# Fitting an antibody to the DnaJ J domain

How can one antibody surface accommodate aromatic rings, charges of both signs and the exposed backbone of a loop? That is the problem posed by this site on the J domain of the chaperone protein DnaJ from Rhodopseudomonas sp. All structures and binding outcomes here are computed predictions, not measurements.

Target sequence: CYYETLEVERNADDSTLKSAFRKLAMKWHPDRNPGDPQCEIKFKEINEAYEVLKDGDKRAAYDRYG

Starting antibody Fv: VH: QVQLVQSGAEVKKPGASVKVSCKASGYTFTDGVIHWVRQAPGQGLEWVGWIWPYLDLTFYAQKFRGRVTMTRDTSISTAYMELSRLRSDDTAVYYCARRKSWLRSPSQALDPWGRGTLVTVSS VL: QAVLTQPPSVSGAPGQRVTISCTGSSSNIGAGYSVHWYQQLPGTAPKLLIYENNKRPSGVPDRFSGSKSGTSASLAITGLQAEDEADYYCQSMDSSLKAFVFGGGTQLTVL

In silico complex, binder last:
Amino acid sequence: CYYETLEVERNADDSTLKSAFRKLAMKWHPDRNPGDPQCEIKFKEINEAYEVLKDGDKRAAYDRYG
Amino acid sequence: QVQLVQSGAEVKKPGASVKVSCKASGYTFTDGVIHWVRQAPGQGLEWVGWIWPYLDLTFYAQKFRGRVTMTRDTSISTAYMELSRLRSDDTAVYYCARRKSWLRSPSQALDPWGRGTLVTVSS
Amino acid sequence: QAVLTQPPSVSGAPGQRVTISCTGSSSNIGAGYSVHWYQQLPGTAPKLLIYENNKRPSGVPDRFSGSKSGTSASLAITGLQAEDEADYYCQSMDSSLKAFVFGGGTQLTVL
């Protein structure tokens, strides 16, 4: 679930989504965690979640079908 | 074509601050990361840090933490580097350079570079 | 002083081959990080010459080549030309410093 991935509630607004993503990106960033393969995996996961949830059309589709 | 246009030369006294700008064009500003690299006269390249405009996220070389602040204004596709409490050994050409975002490319190469901004710190 | 060590200068005659070494450690090149090379002509900004160890951007002649082995990298220039006279820098990432790191630079003189 993308909302669980970003550690936010399903009703999170755009500001909350961006803040959550920024916090997780800072924690898992490969430049800050060099050589850790779990960081690369996690960073890709949070990026995917945010790319869907930040876009109103993609988010609506995800909420409906996903 | 991608371009990075930097602000003009600055002359400062010790203890002052300087803010250098880097205006990007030819790509979606939030898709790249802006690195700042400096070069003292007759010396090599020294990495200062980067800003990721997408998230307003920064990462600074340890030497500059506490004195450098990197910001951006996405409405005008411009990144800024501010260096405070200047001393004479901060005299250098300051370059901005683009790295493609981790979302688009894993490459850590810097392309293109701005032409540089000379900052001279003298009493 | 530079995290990556380069010879301060190299020279060659037109048409010859020269190499520029870039020696790192287990925390940078030896940790598997890619090496990138920049050419800086006098009075100009650096320009990307080689990326990801051995790849050339569009517009860079194939007489420039790069390689990486162990904790070191090498830039080779064949068919040396007068316009190759410049400073050359290698660049990588260092896991201990959590930083981008550059070599100290190599001044190439064409005799």

Numbering runs sequentially along each chain rather than following an antibody convention. Each trial is compared with the parent sequence, meaning the best design so far.

## Heavy-chain Q108R

Claim: the heavy-chain Q108R variant and the parent sequence bind about equally. True or false?

Result: False; the variant is predicted to bind better and becomes the parent sequence. In CDR-H3, glutamine only grazes target D31, whereas arginine forms a salt bridge with it, joining heavy-chain R99. Charge pairing plausibly explains the gain, though light-chain F100 also settles against target D31 and heavy-chain Y54 shifts its contacts.

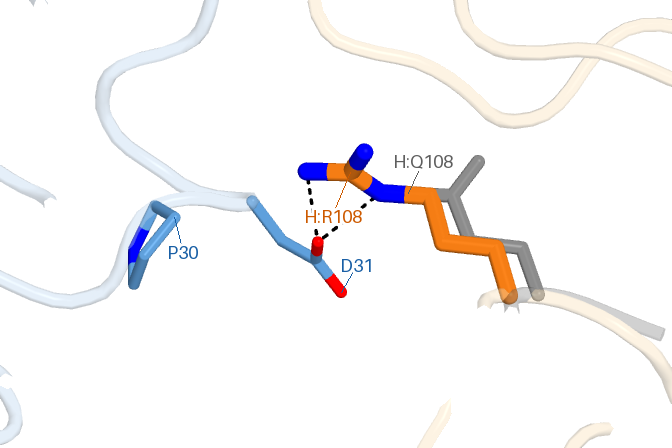
Heavy-chain Q108R beside target P30 and D31, with the old side chain gray, the new one orange and target residues blue. Throughout, dashed lines are the polar contacts of just the one model drawn; the text counts only contacts that most of the models share.

## Heavy-chain W52L

Predict the direction in which heavy-chain W52L shifts affinity.

Result: Downward; predicted affinity drops, so tryptophan stays. Its broad ring in CDR-H2 rests against target F21, H29 and F43, while leucine holds no lasting contact. The smaller side chain probably cannot span this aromatic patch.

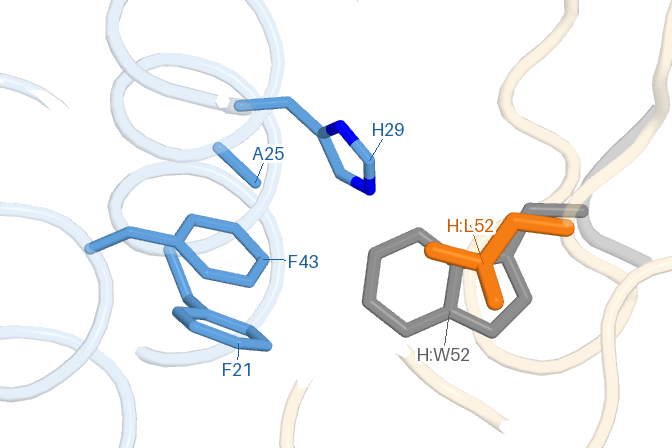
Heavy-chain W52L with target F21, A25, H29 and F43.

## Heavy-chain R108K

True or false: relative to the parent sequence, heavy-chain R108K would favor binding.

Result: False; it is expected to disfavor binding, and arginine stays. Lysine keeps the salt bridge to target D31, but light-chain F100 loses contact with that residue, as does heavy-chain Y54 with target K18. Charge alone seems insufficient; arginine's flat guanidinium group may organize its surroundings better.

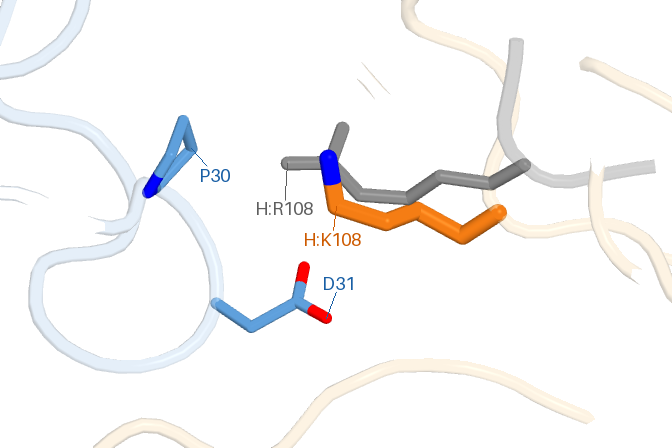
Heavy-chain R108K with target P30 and D31.

## Light-chain S95K

Could you assess whether light-chain S95K makes a better or a worse binder?

Result: Neither; predicted binding stays comparable, and serine is retained. In CDR-L3, serine touches target P34, and lysine reaches target G35 as well. Neither target residue offers a charged partner, which may be why the longer reach adds little.

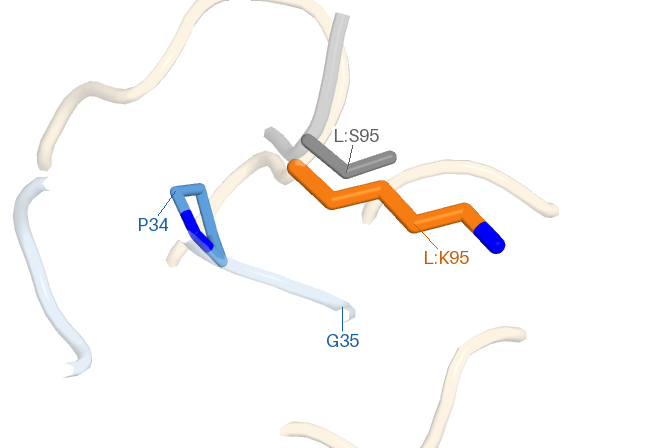
Light-chain S95K with target P34 and G35.

## Light-chain Y33W

Claim: the light-chain Y33W variant binds about as well as the parent sequence. True or false?

Result: True, as modelled, so the substitution is not kept. This CDR-L1 tyrosine hydrogen-bonds to the backbone of target G35, while tryptophan leans on target P34 instead. The trade of a polar contact for a nonpolar one appears roughly even.

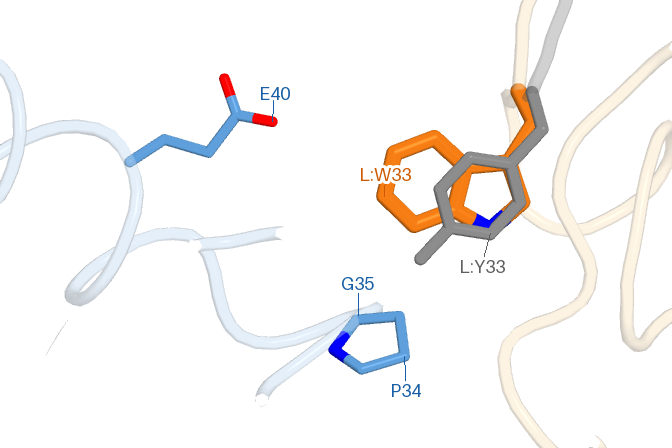
Light-chain Y33W with target P34, G35 and E40.

## Light-chain Y33F

In which direction does light-chain Y33F shift affinity?

Result: Upward; predicted affinity rises, and the substitution is carried forward. Phenylalanine gives up the hydrogen bond but lies against both target P34 and G35. A compact ring without a hydroxyl may fit this loop better than tyrosine or tryptophan. The gain comes despite heavy-chain W102 losing its contacts with target H29.

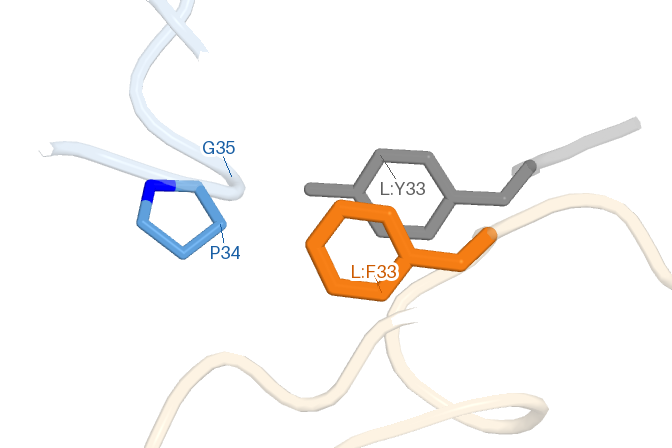
Light-chain Y33F with target P34 and G35.

## Heavy-chain Y54S/R108Q

True or false: heavy-chain Y54S/R108Q would favor binding.

Result: False; the pair is predicted to disfavor binding strongly and is dropped. In CDR-H2, tyrosine's packing against target Y50 and hydrogen bond to target K54 give way to a backbone hydrogen bond with target K18. Glutamine forfeits the salt bridge to target D31. Both losses may matter, but this trial cannot apportion them.

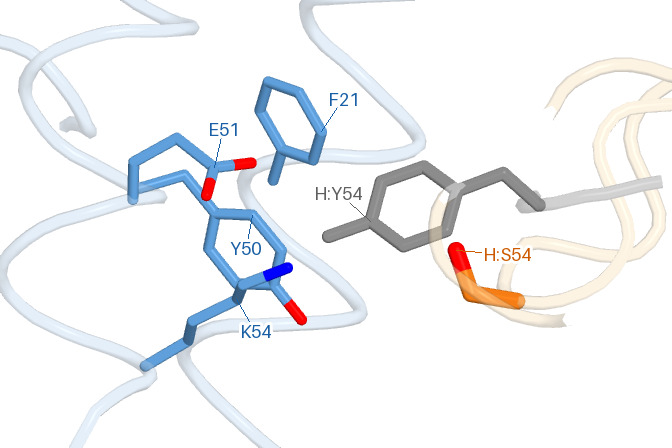
Heavy-chain Y54S with target F21, Y50, E51 and K54.

## Light-chain S95L

Would you judge the light-chain S95L variant a better or a worse binder?

Result: Neither; computed binding is comparable, so serine remains. Leucine touches target P34 just as serine does. With small polar, charged and hydrophobic residues faring alike, this position appears permissive.

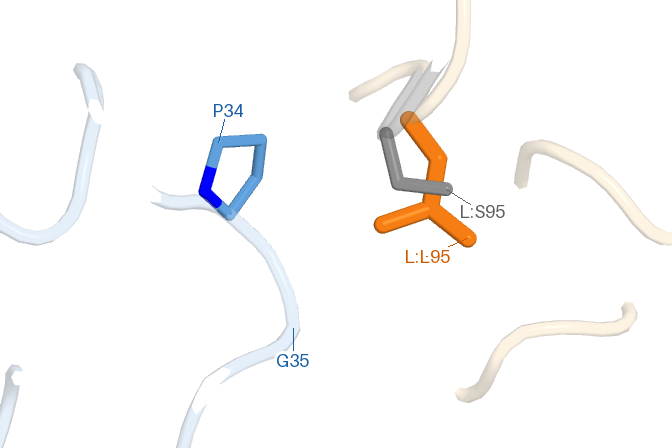
Light-chain S95L with target P34 and G35.

## Light-chain F100R

Claim: light-chain F100R leaves binding about equal to that of the parent sequence. True or false?

Result: False; the variant is predicted to bind far worse and is set aside. In CDR-L3, arginine replaces phenylalanine's packing against target D31 with a salt bridge. Meanwhile, that aspartate loses its hydrogen bond from heavy-chain W50 and its contact with heavy-chain F59. Since heavy-chain R99 and R108 already pair with it, another positive charge probably crowds the site.

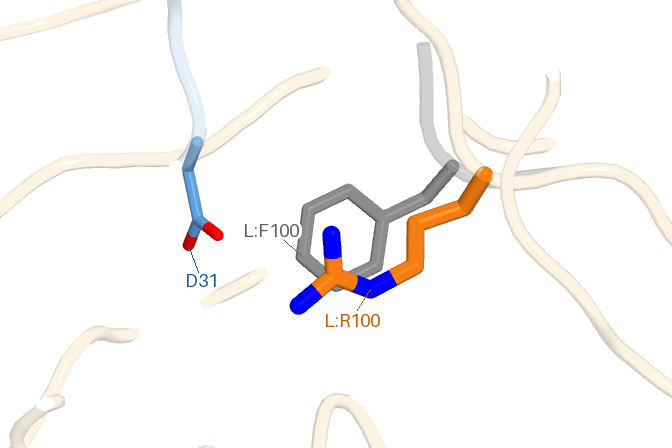
Light-chain F100R with target D31.

## Light-chain F100I

Predict which way light-chain F100I moves affinity.

Result: Downward; modelled affinity falls, and phenylalanine stays. Isoleucine fails to maintain the contact with target D31, and heavy-chain F59 loses touch with that residue too. Hydrophobicity apparently cannot replace the reach and flat face of a ring.

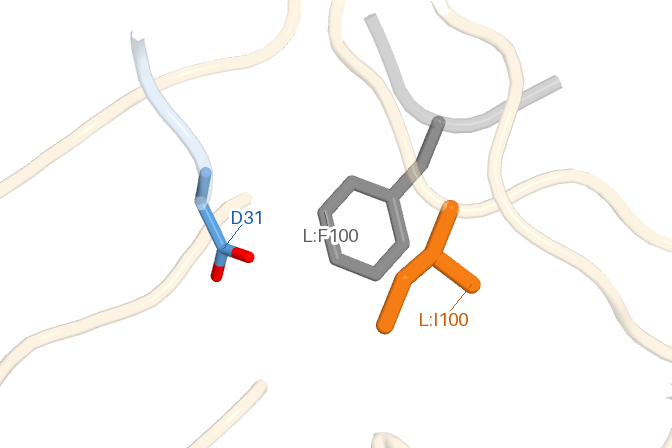
Light-chain F100I with target D31.

## Heavy-chain V33Y

True or false: relative to the parent sequence, heavy-chain V33Y would favor binding.

Result: True; predicted binding improves, and the substitution joins the parent sequence. Valine in CDR-H1 has no persistent target contact, whereas tyrosine both presses against target H29 and hydrogen-bonds to it. The longer side chain likely bridges a gap, and its ring and hydroxyl suit a histidine that is both aromatic and polar.

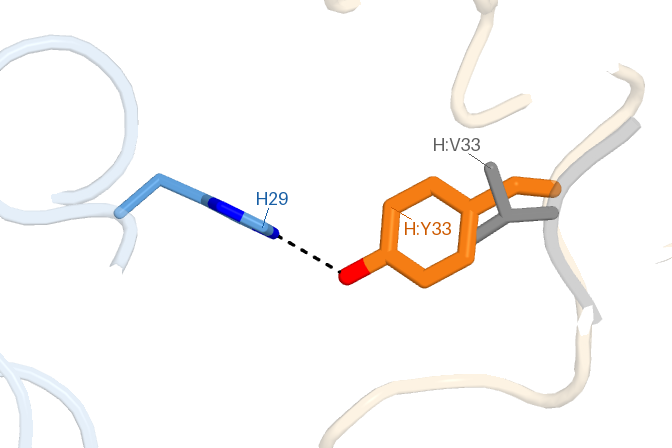
Heavy-chain V33Y with target H29.

## Heavy-chain D56N

Could you assess whether heavy-chain D56N yields a better or a worse binder?

Result: Neither; expected binding is similar, and aspartate is retained. Both residues make a backbone hydrogen bond from CDR-H2 to target R22, an interaction that seems not to need the negative charge.

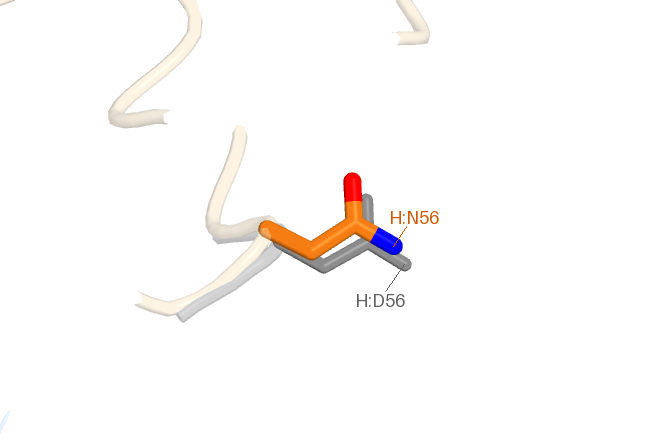
Heavy-chain D56N, with no target residue close enough to draw.

## Heavy-chain Y54F

Claim: the heavy-chain Y54F variant and the parent sequence bind about equally. True or false?

Result: True, by prediction, so tyrosine stays. Phenylalanine loses the hydrogen bond to target K54, keeps the contact with target Y50 and adds one with target F21. Either the hydroxyl contributes little or the added packing offsets its loss.

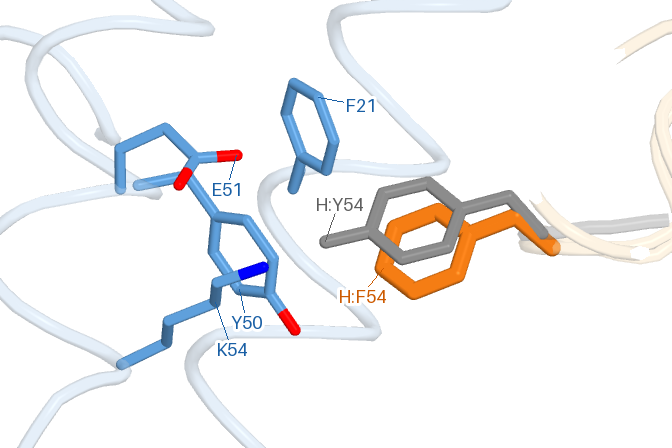
Heavy-chain Y54F with target F21, Y50, E51 and K54.

## Light-chain F100Y

Predict the direction in which light-chain F100Y shifts affinity.

Result: Neither direction; computed affinity is essentially unchanged, and phenylalanine remains. Tyrosine preserves the packing against target D31 and adds a hydrogen bond to it, while heavy-chain R108 gains one to the backbone of target P30. The ring seems to be what counts; the new bonds may only repay the cost of shedding water.

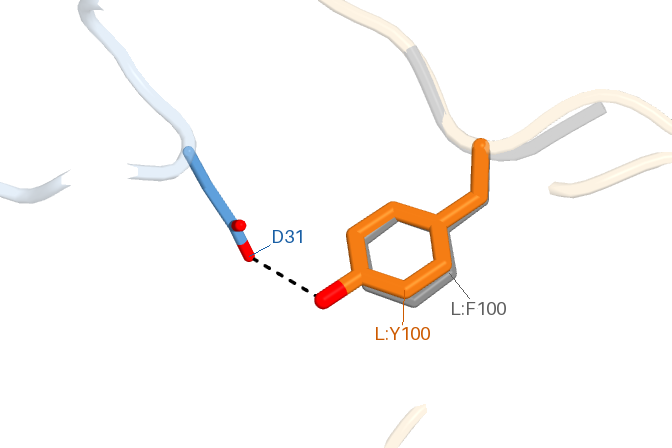
Light-chain F100Y with target D31.

## Heavy-chain P53I/D56E

True or false: heavy-chain P53I/D56E would favor binding.

Result: True; predicted binding improves, and both substitutions are kept. Their own contacts do not explain it: neither proline nor isoleucine steadily touches the target, and glutamate keeps aspartate's backbone hydrogen bond to target R22. Nearby, heavy-chain W52 gains contact with target F21 and A25, and heavy-chain Y54 trades its bond to target K54 for packing against target K18. CDR-H2 may settle differently, but neither substitution can be credited alone.

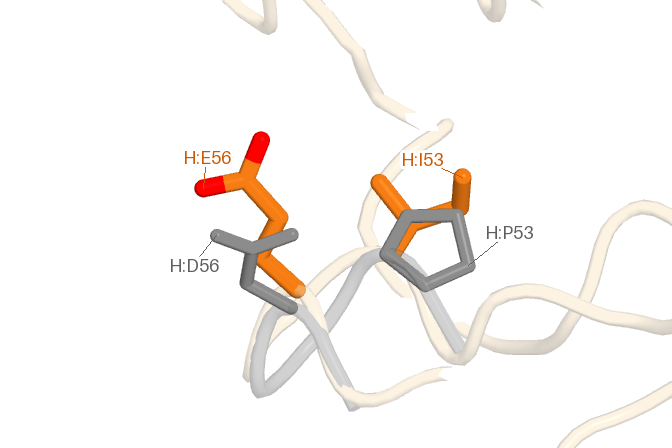
Heavy-chain P53I/D56E, with no target residue close enough to draw.

## Heavy-chain F59P

Would you expect heavy-chain F59P to make a better or a worse binder?

Result: A far worse binder, as modelled, so phenylalanine stays. Its ring in CDR-H2 covers target D31 and R32, while proline merely brushes the latter. Hydrogen bonds also vanish between heavy-chain W50 and target D31, and between heavy-chain T58 and target R32. Besides removing the aromatic surface, proline probably distorts the local backbone.

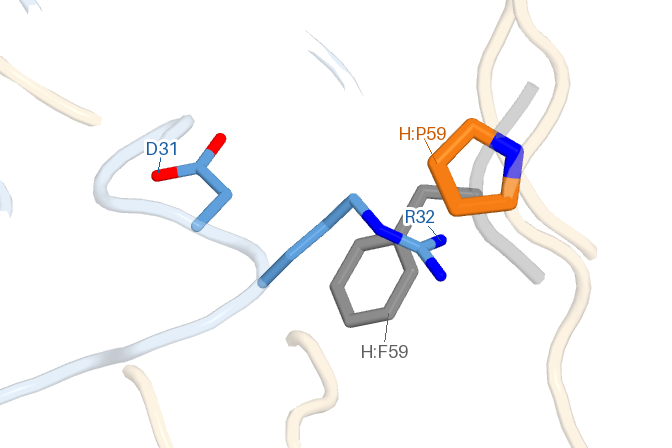
Heavy-chain F59P with target D31 and R32.

## Heavy-chain V33Y/P53I/D56E/Q108R with light-chain Y33F

The best design overall combines these substitutions. It is predicted to bind far better than the start, and its interface is modelled with confidence.

Final sequence: VH: QVQLVQSGAEVKKPGASVKVSCKASGYTFTDGYIHWVRQAPGQGLEWVGWIWIYLELTFYAQKFRGRVTMTRDTSISTAYMELSRLRSDDTAVYYCARRKSWLRSPSRALDPWGRGTLVTVSS VL: QAVLTQPPSVSGAPGQRVTISCTGSSSNIGAGFSVHWYQQLPGTAPKLLIYENNKRPSGVPDRFSGSKSGTSASLAITGLQAEDEADYYCQSMDSSLKAFVFGGGTQLTVL

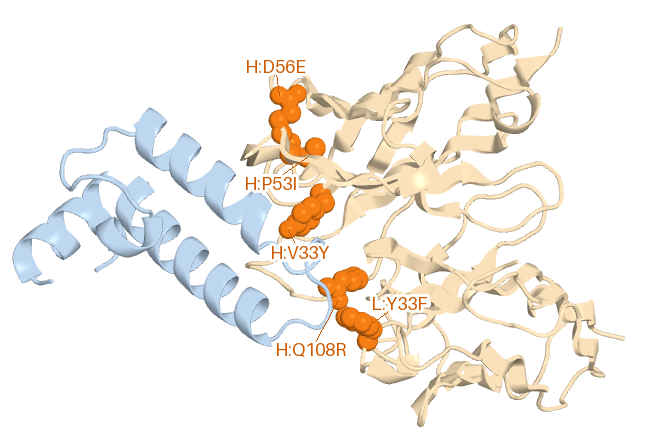
The whole final complex, with the target pale blue, the binder pale orange and side chains that differ from the start as orange spheres.

## What this target wants from a binder

Around target D31, the predictions favor arginines at heavy-chain 99 and 108, framed by heavy-chain W50 and F59 and by phenylalanine or tyrosine at light-chain 100. Farther along the loop, target P34 and G35 suit phenylalanine at light-chain 33, while light-chain 95 tolerates varied side chains.

For the target's aromatic residues, they favor rings: heavy-chain W52 across target F21, H29 and F43, heavy-chain Y33 at target H29, and tyrosine or phenylalanine at heavy-chain 54 against target Y50. Heavy-chain I53 and E56 are favored as a pair, perhaps through loop shape.

The predictions argue against replacing the rings at heavy-chain 52 or light-chain 100 with aliphatic side chains, using lysine or glutamine at heavy-chain 108, and especially against arginine at light-chain 100 or proline at heavy-chain 59.